Biochemist: Which surface of the target does this nanobody cover?

Structural biologist: It covers a patch of a DUF2922 domain-containing protein where a helix, strands and neighbouring loops present hydrophobic side chains among charged ones. All structures and binding effects here are computed, not measured.

Biochemist: The target sequence is: MPTTKTLRLTFVTSDNKKASINVPEAAGDLEEVQVRDAMDKIANANVFERKGVDLYTKAQSAQYIERTTTSVFNDSKSM

The starting nanobody is: EVQLVESGGGLVQAGGSLRLSCVASGITIEFNQMAWYRQPPGNERDWVATIVLGLTGYADSVKGRFTVSRDNAKNTLYLQMNSLEPEDTATYYCWDGYYEIWGQGTLVTVSS

The predicted pose of the binder on its target:
Amino acid sequence: MPTTKTLRLTFVTSDNKKASINVPEAAGDLEEVQVRDAMDKIANANVFERKGVDLYTKAQSAQYIERTTTSVFNDSKSM
Amino acid sequence: EVQLVESGGGLVQAGGSLRLSCVASGITIEFNQMAWYRQPPGNERDWVATIVLGLTGYADSVKGRFTVSRDNAKNTLYLQMNSLEPEDTATYYCWDGYYEIWGQGTLVTVSS
Repeated sequence: MPTTKTLRLTFVTSDNKKASINVPEAAGDLEEVQVRDAMDKIANANVFERKGVDLYTKAQSAQYIERTTTSVFNDSKSM
Repeated sequence: EVQLVESGGGLVQAGGSLRLSCVASGITIEFNQMAWYRQPPGNERDWVATIVLGLTGYADSVKGRFTVSRDNAKNTLYLQMNSLEPEDTATYYCWDGYYEIWGQGTLVTVSS
């Protein structure tokens, strides 16, 4: 039964909404200071924009998200 | 023109090592979410590793053997692959998550 652990970095956009960056299978023991440092660098760079909105203007939160997938059936498309 | 170009693939014996490079042009990758994927022959493309600045994640099948890194001065993403196994045989692709672009791929063949 696969369990995945994703680190989700959430930022405030320039139009006061939320945008996220996900790091799949991130190490589960990252310290707050490491995560904050990365997010602050992204926000200070302020180089990410989509459709007139700056995406990562200010770090808001970081969360580990664990997802366990239990298959009921799988008709795989690959042969 | 925005481009990702992988290199460093080749034939290697099981237990060997390779380092893949992905050189970006037309963009700066320093702050972007970057990743490596691989497509084994006859199969779908699978995620291998992700890097966002100093934060990294690895697929279970490669943890402890592969290391993703970035050289910002060379605008280059790397994948160090150690203790290679035949099941690591695949075309490896570099991916930029902000621009949503792929490289053309570099073939790695691991012989038993």

With each chain numbered sequentially, what happens in the first step, T56I with Y98W?

Structural biologist: The pair outperforms the start in silico and becomes the parent sequence. In CDR3, Trp98 keeps tyrosine's contacts with target Phe48 and Arg50, trades a hydrogen bond to Glu49 for packing, and reaches target Leu55 and Tyr56. In CDR2, where threonine made only glancing contact, Ile56 forms a backbone-to-backbone hydrogen bond with target Ala27. Binder Asn32 and Val52 lose contacts, but the broader ring, the new bond or both apparently compensate.

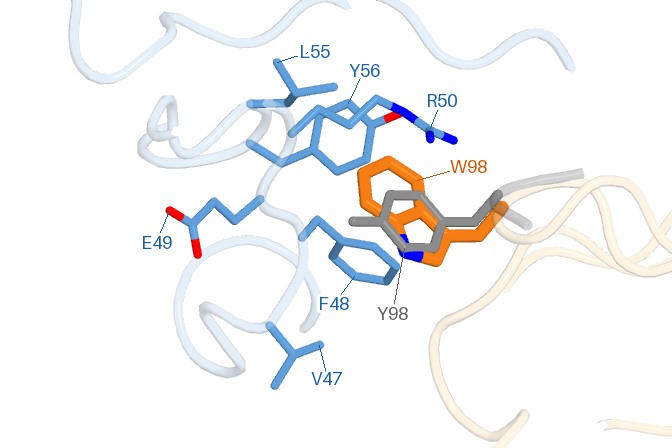
Y98W beside target Val47, Phe48, Glu49, Arg50, Leu55 and Tyr56, with the old side chain gray, the new one orange and target residues blue. Dashes in these pictures mark polar contacts in a single prediction; a bond that most other predictions lack is treated as absent in the text.

Biochemist: What about G57N with W98N?

Structural biologist: A large predicted loss, with no reliable binding arrangement. Asparagine probably cannot replace tryptophan's broad packing, and binder Gly57 lay close to target residues Val23 through Ala26. Either edit could be responsible.

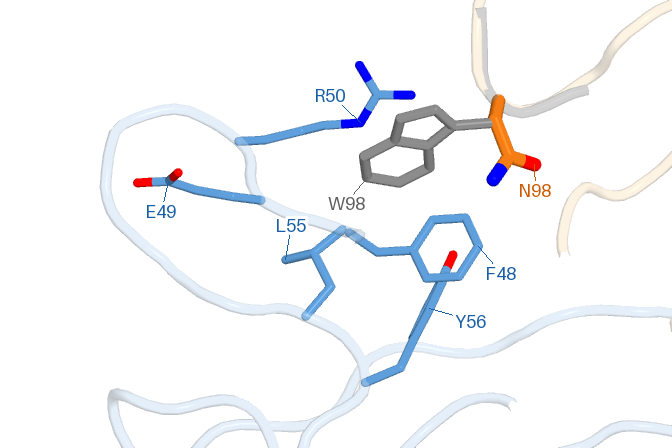
W98N laid onto the parent's pose, near target Phe48, Arg50 and Tyr56.

Biochemist: And G57Q alone?

Structural biologist: It is predicted to bind far worse. The complex is too uncertain to describe, but glutamine may crowd the target segment that glycine only brushed.

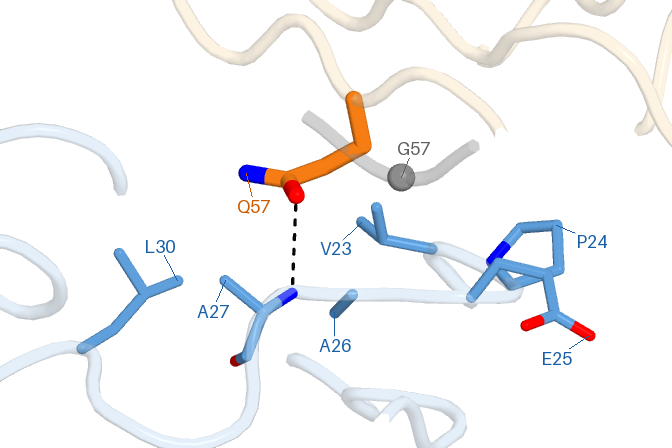
G57Q beside target Val23 through Ala27 and Leu30.

Biochemist: How does G57A fare?

Structural biologist: It underperforms badly in silico, again without a dependable pose. Even a methyl group is costly, suggesting that this position needs glycine's small size or its backbone freedom.

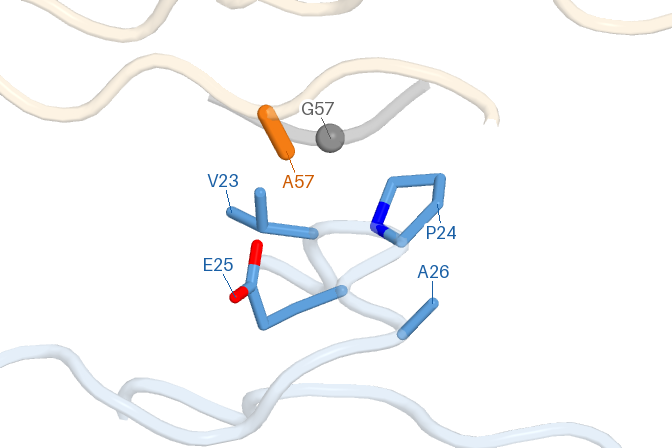
G57A beside target Val23 through Ala26.

Biochemist: What do L53V and L55Y do together?

Structural biologist: They bring a large predicted loss, and the binder cannot be placed reliably. Both CDR2 leucines rested against the target helix, with binder Leu55 also reaching target Leu9 and Leu30. Tyrosine may be too bulky or polar there, though this step cannot separate the edits.

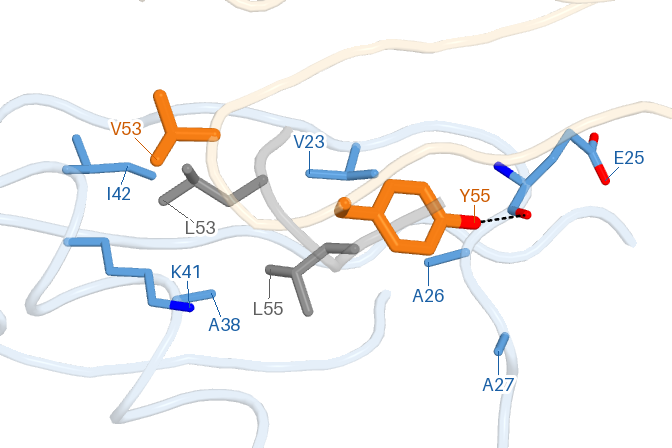
L55Y and L53V with target Val23, Ala26, Ala38, Lys41 and Ile42.

Biochemist: And L55A?

Structural biologist: Predicted binding is far worse, with no trustworthy pose. Alanine presumably cannot fill the hydrophobic space that leucine occupied among target Leu9, Leu30, Val35 and Ala38.

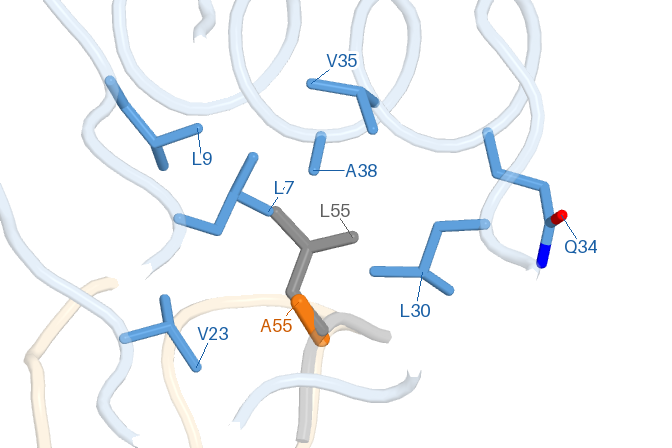
L55A laid onto the parent's pose, among target Leu9, Leu30, Val35 and Ala38.

Biochemist: What does F31W do in CDR1?

Structural biologist: It underperforms the parent sequence in silico. Both rings lie against target Lys41, Ala45 and Phe48, and binder Asn32 even regains contact with Phe48, so the contacts do not explain the loss.

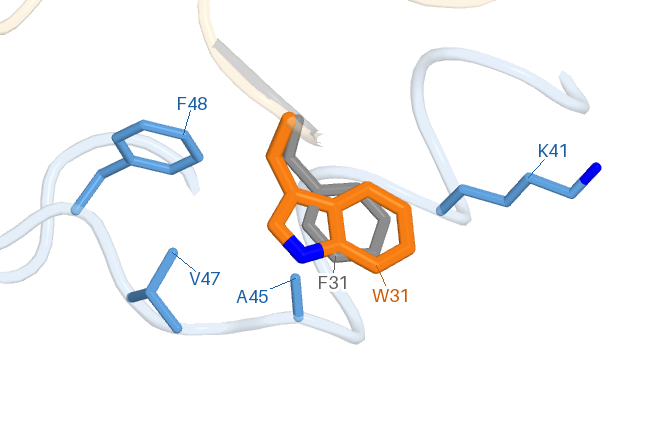
F31W beside target Lys41, Ala45, Val47 and Phe48.

Biochemist: And E100Y in CDR3?

Structural biologist: Predicted binding is essentially unchanged, so Glu100 stays. Both side chains merely graze target Arg50, which may be why exchanging a charge for a ring matters little.

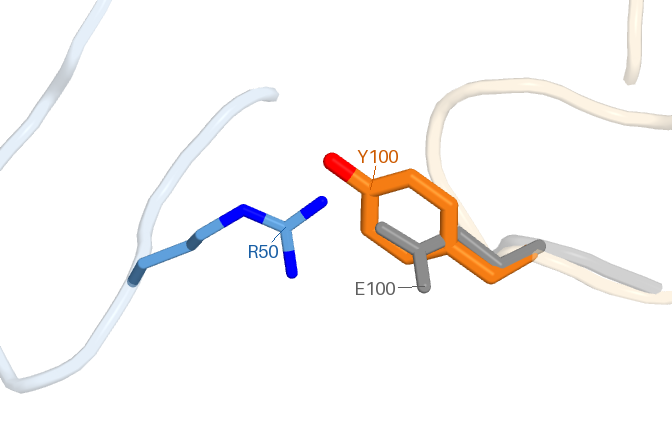
E100Y near target Arg50.

Biochemist: What comes of I56V?

Structural biologist: A predicted loss. The backbone hydrogen bond to target Ala27 disappears, and binder Leu53 loses contact with target Lys41. Threonine also lacked that bond, so the larger isoleucine may help position the loop to make it.

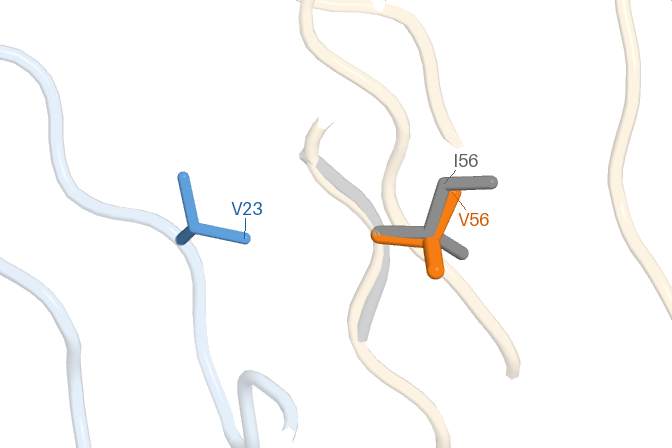
I56V near target Val23.

Biochemist: How about G54T?

Structural biologist: A predicted gain, and it joins the parent sequence. Glycine had no consistent contact, whereas Thr54 makes a backbone hydrogen bond to target Gln34, which binder Leu55 now also touches. Threonine may steady the loop against the helix.

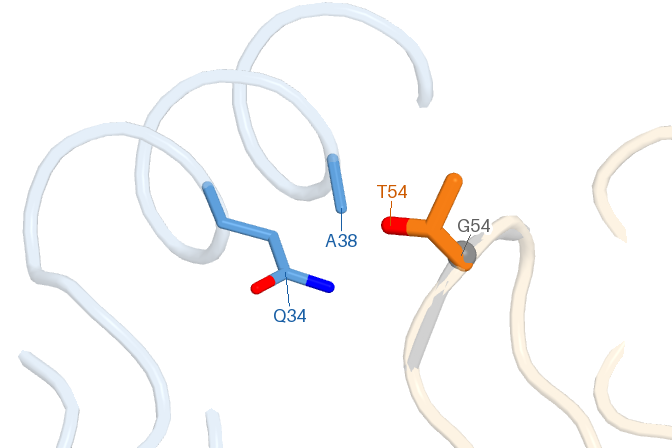
G54T beside target Gln34 and Ala38.

Biochemist: And L53V by itself?

Structural biologist: It is predicted to bind better and is carried forward. Valine keeps leucine's contacts with target Ala38 and Ile42, while binder Val52 regains target Ile21, perhaps because the shorter side chain lets the loop settle. This points toward L55Y as the trouble in the earlier pair, although the parent sequence has since changed.

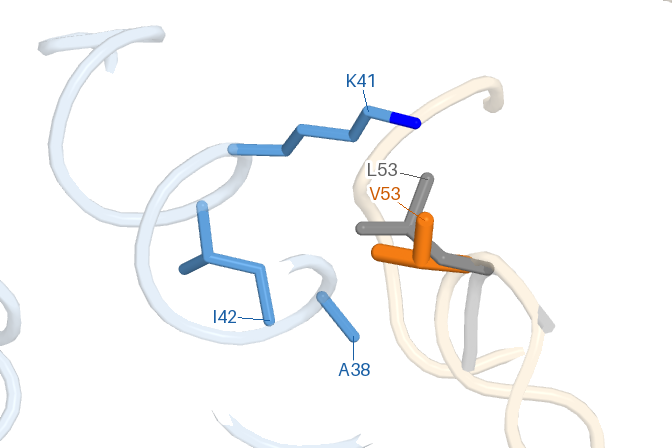
L53V beside target Ala38, Lys41 and Ile42.

Biochemist: What happens with N32Y and G57N?

Structural biologist: They underperform by a wide margin in silico. Both positions previously made only light contact. Now Tyr32 meets target Val47 and Phe48, while Asn57 touches target Ala26 and hydrogen-bonds to the Pro24 backbone. Other CDR2 contacts appear too, but binder Phe31 loses target Lys41, and binder Gln33 and Val52 lose target Ile21. The new contacts may come at the expense of overall fit, with neither edit isolated.

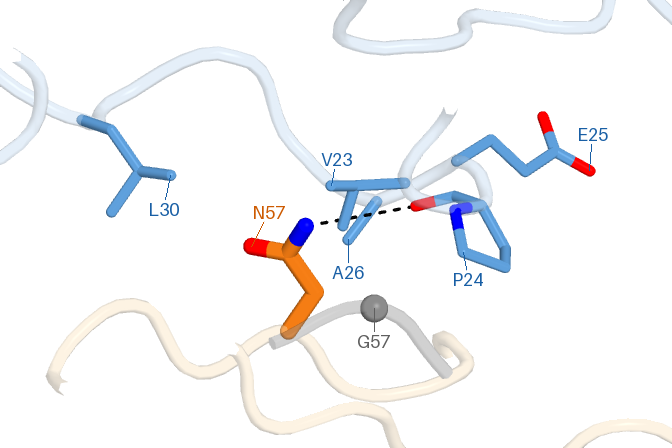
G57N beside target Val23 through Ala26 and Leu30.

Biochemist: What is the effect of Y58P?

Structural biologist: A large predicted loss. Either residue only skims target Pro24 and Glu25, but binder Leu55 shifts from target Val35 to Val23. Proline restricts the backbone and removes an amide hydrogen, so it may distort CDR2.

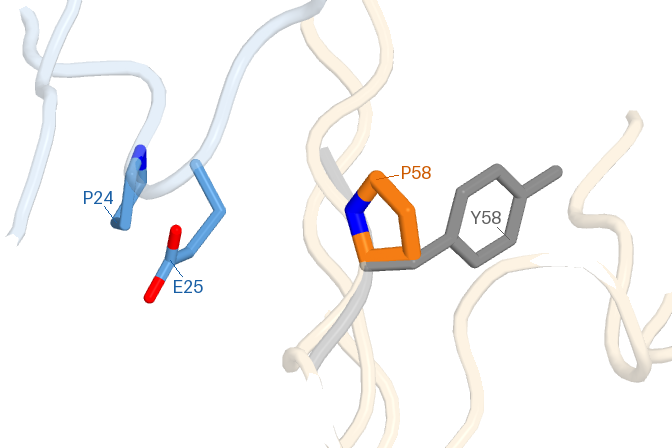
Y58P near target Pro24 and Glu25.

Biochemist: And L55G with G57I?

Structural biologist: That variant is predicted to bind far worse, and its placement is uncertain. It removes the side chain touching target Leu9, Val35 and Ala38 while adding bulk at binder position 57. Either change could plausibly suffice.

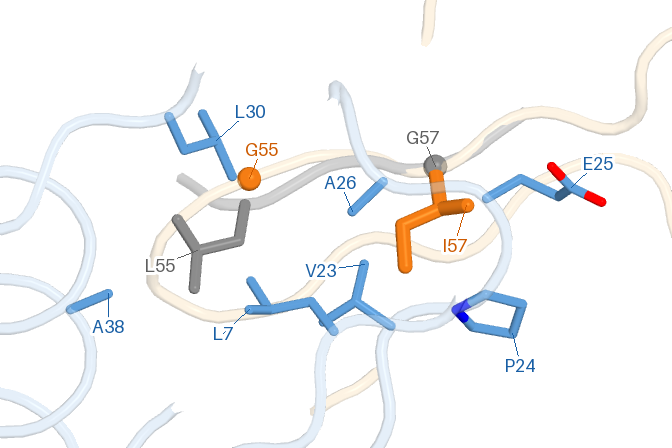
L55G and G57I laid onto the parent's pose, near target Val23, Pro24, Leu30 and Ala38.

Biochemist: How does V53P compare?

Structural biologist: It greatly underperforms the parent sequence in silico. Proline retains contact with target Ile42 but loses Ala38. Although similar to valine in size, it probably imposes an unsuitable loop shape.

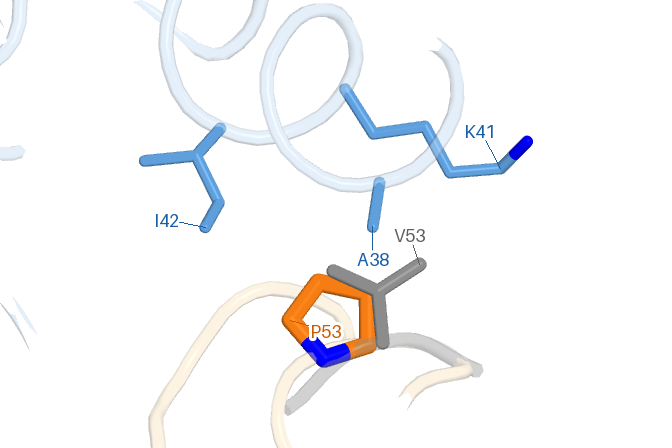
V53P beside target Ala38, Lys41 and Ile42.

Biochemist: What about L55S with G57N?

Structural biologist: The predicted loss is large, and no credible complex emerges. Small, polar serine seems ill suited to leucine's hydrophobic site, and binder Gly57 is replaced too, so their shares are unknown.

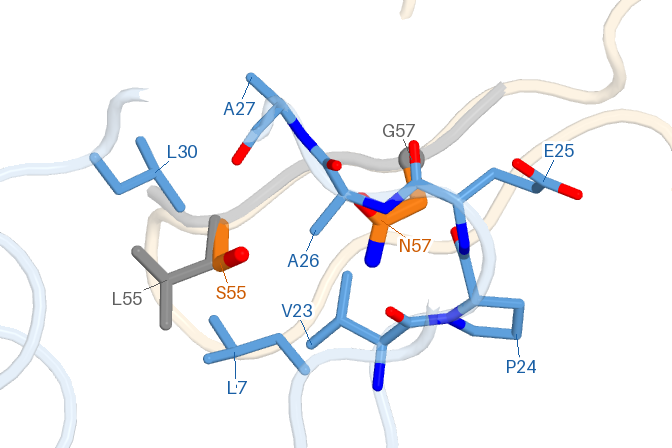
L55S and G57N laid onto the parent's pose, near target Leu7, Val23 through Ala27 and Leu30.

Biochemist: And L55I with W98H?

Structural biologist: The pair is predicted to bind worse. Ile55 keeps leucine's partners and adds target Leu7, Val23 and Leu30, while binder Glu100 gains a salt bridge to target Arg50. However, His98 retains only the Phe48 packing and the backbone hydrogen bond to Arg50. Losing tryptophan's coverage may outweigh the additions, but isoleucine's own effect is unresolved.

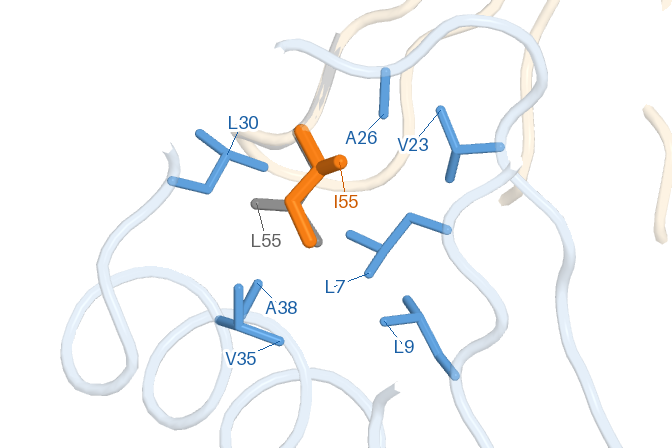
L55I among target Leu7, Leu9, Val23, Leu30, Val35 and Ala38.

Biochemist: What does T50F do?

Structural biologist: It underperforms heavily in silico. Threonine sat against target Pro24, whereas phenylalanine meets Val23 and Ala26. Despite some new contacts nearby, binder Val52, Val53 and Leu55 lose target Ile21, Ala38 and Leu9, respectively. The ring probably pushes CDR2 out of place.

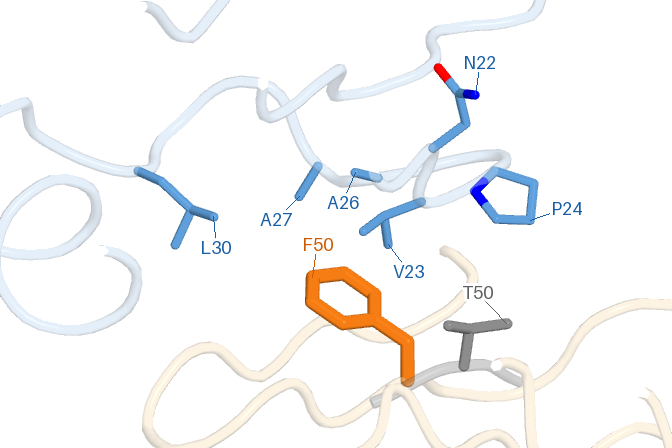
T50F beside target Val23, Pro24, Ala26 and Leu30.

Biochemist: Which design comes out best overall?

Structural biologist: The one carrying L53V, G54T, T56I and Y98W. It has a confidently modelled interface and is predicted to bind far better than the start.

Its sequence is: EVQLVESGGGLVQAGGSLRLSCVASGITIEFNQMAWYRQPPGNERDWVATIVVTLIGYADSVKGRFTVSRDNAKNTLYLQMNSLEPEDTATYYCWDGWYEIWGQGTLVTVSS

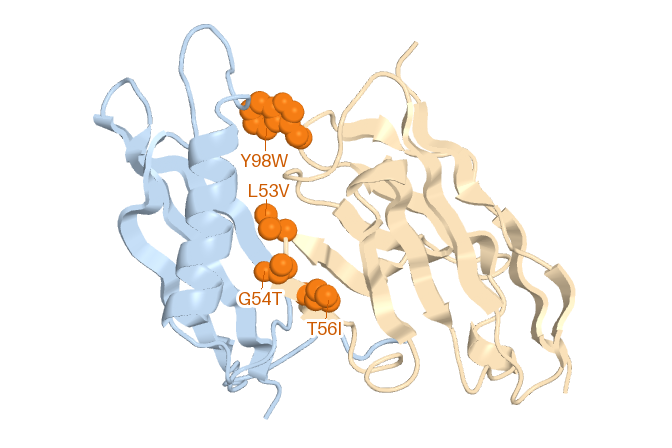
The final complex, with the target pale blue, the binder pale orange and side chains that differ from the start as orange spheres.

Biochemist: So what does this target want from a binder?

Structural biologist: The predictions favor a closely fitted, largely aliphatic CDR2. That means Val52 against target Ile21 and Val23, compact Val53 against Ala38 and Ile42, and the binder's Leu55 among target Leu9, Val35 and Ala38. Binder Thr54 and Ile56 appear to help position the backbone. In CDR3, they favor a broad aromatic, Trp98, spanning target Phe48 through Arg50, Leu55 and Tyr56.

Binder Phe31 covers target Lys41, Ala45 and Phe48, and is preferred to tryptophan. Binder Gln33, Trp47 and a salt bridge from Lys63 to target Glu25 complete the modelled interface, although no step tests them.

The predictions disfavor replacing binder Gly57, shrinking its Leu55, putting a bulky ring at position 50, or introducing proline at 53 or 58. They favor preserving the fit of CDR2 over simply adding contacts.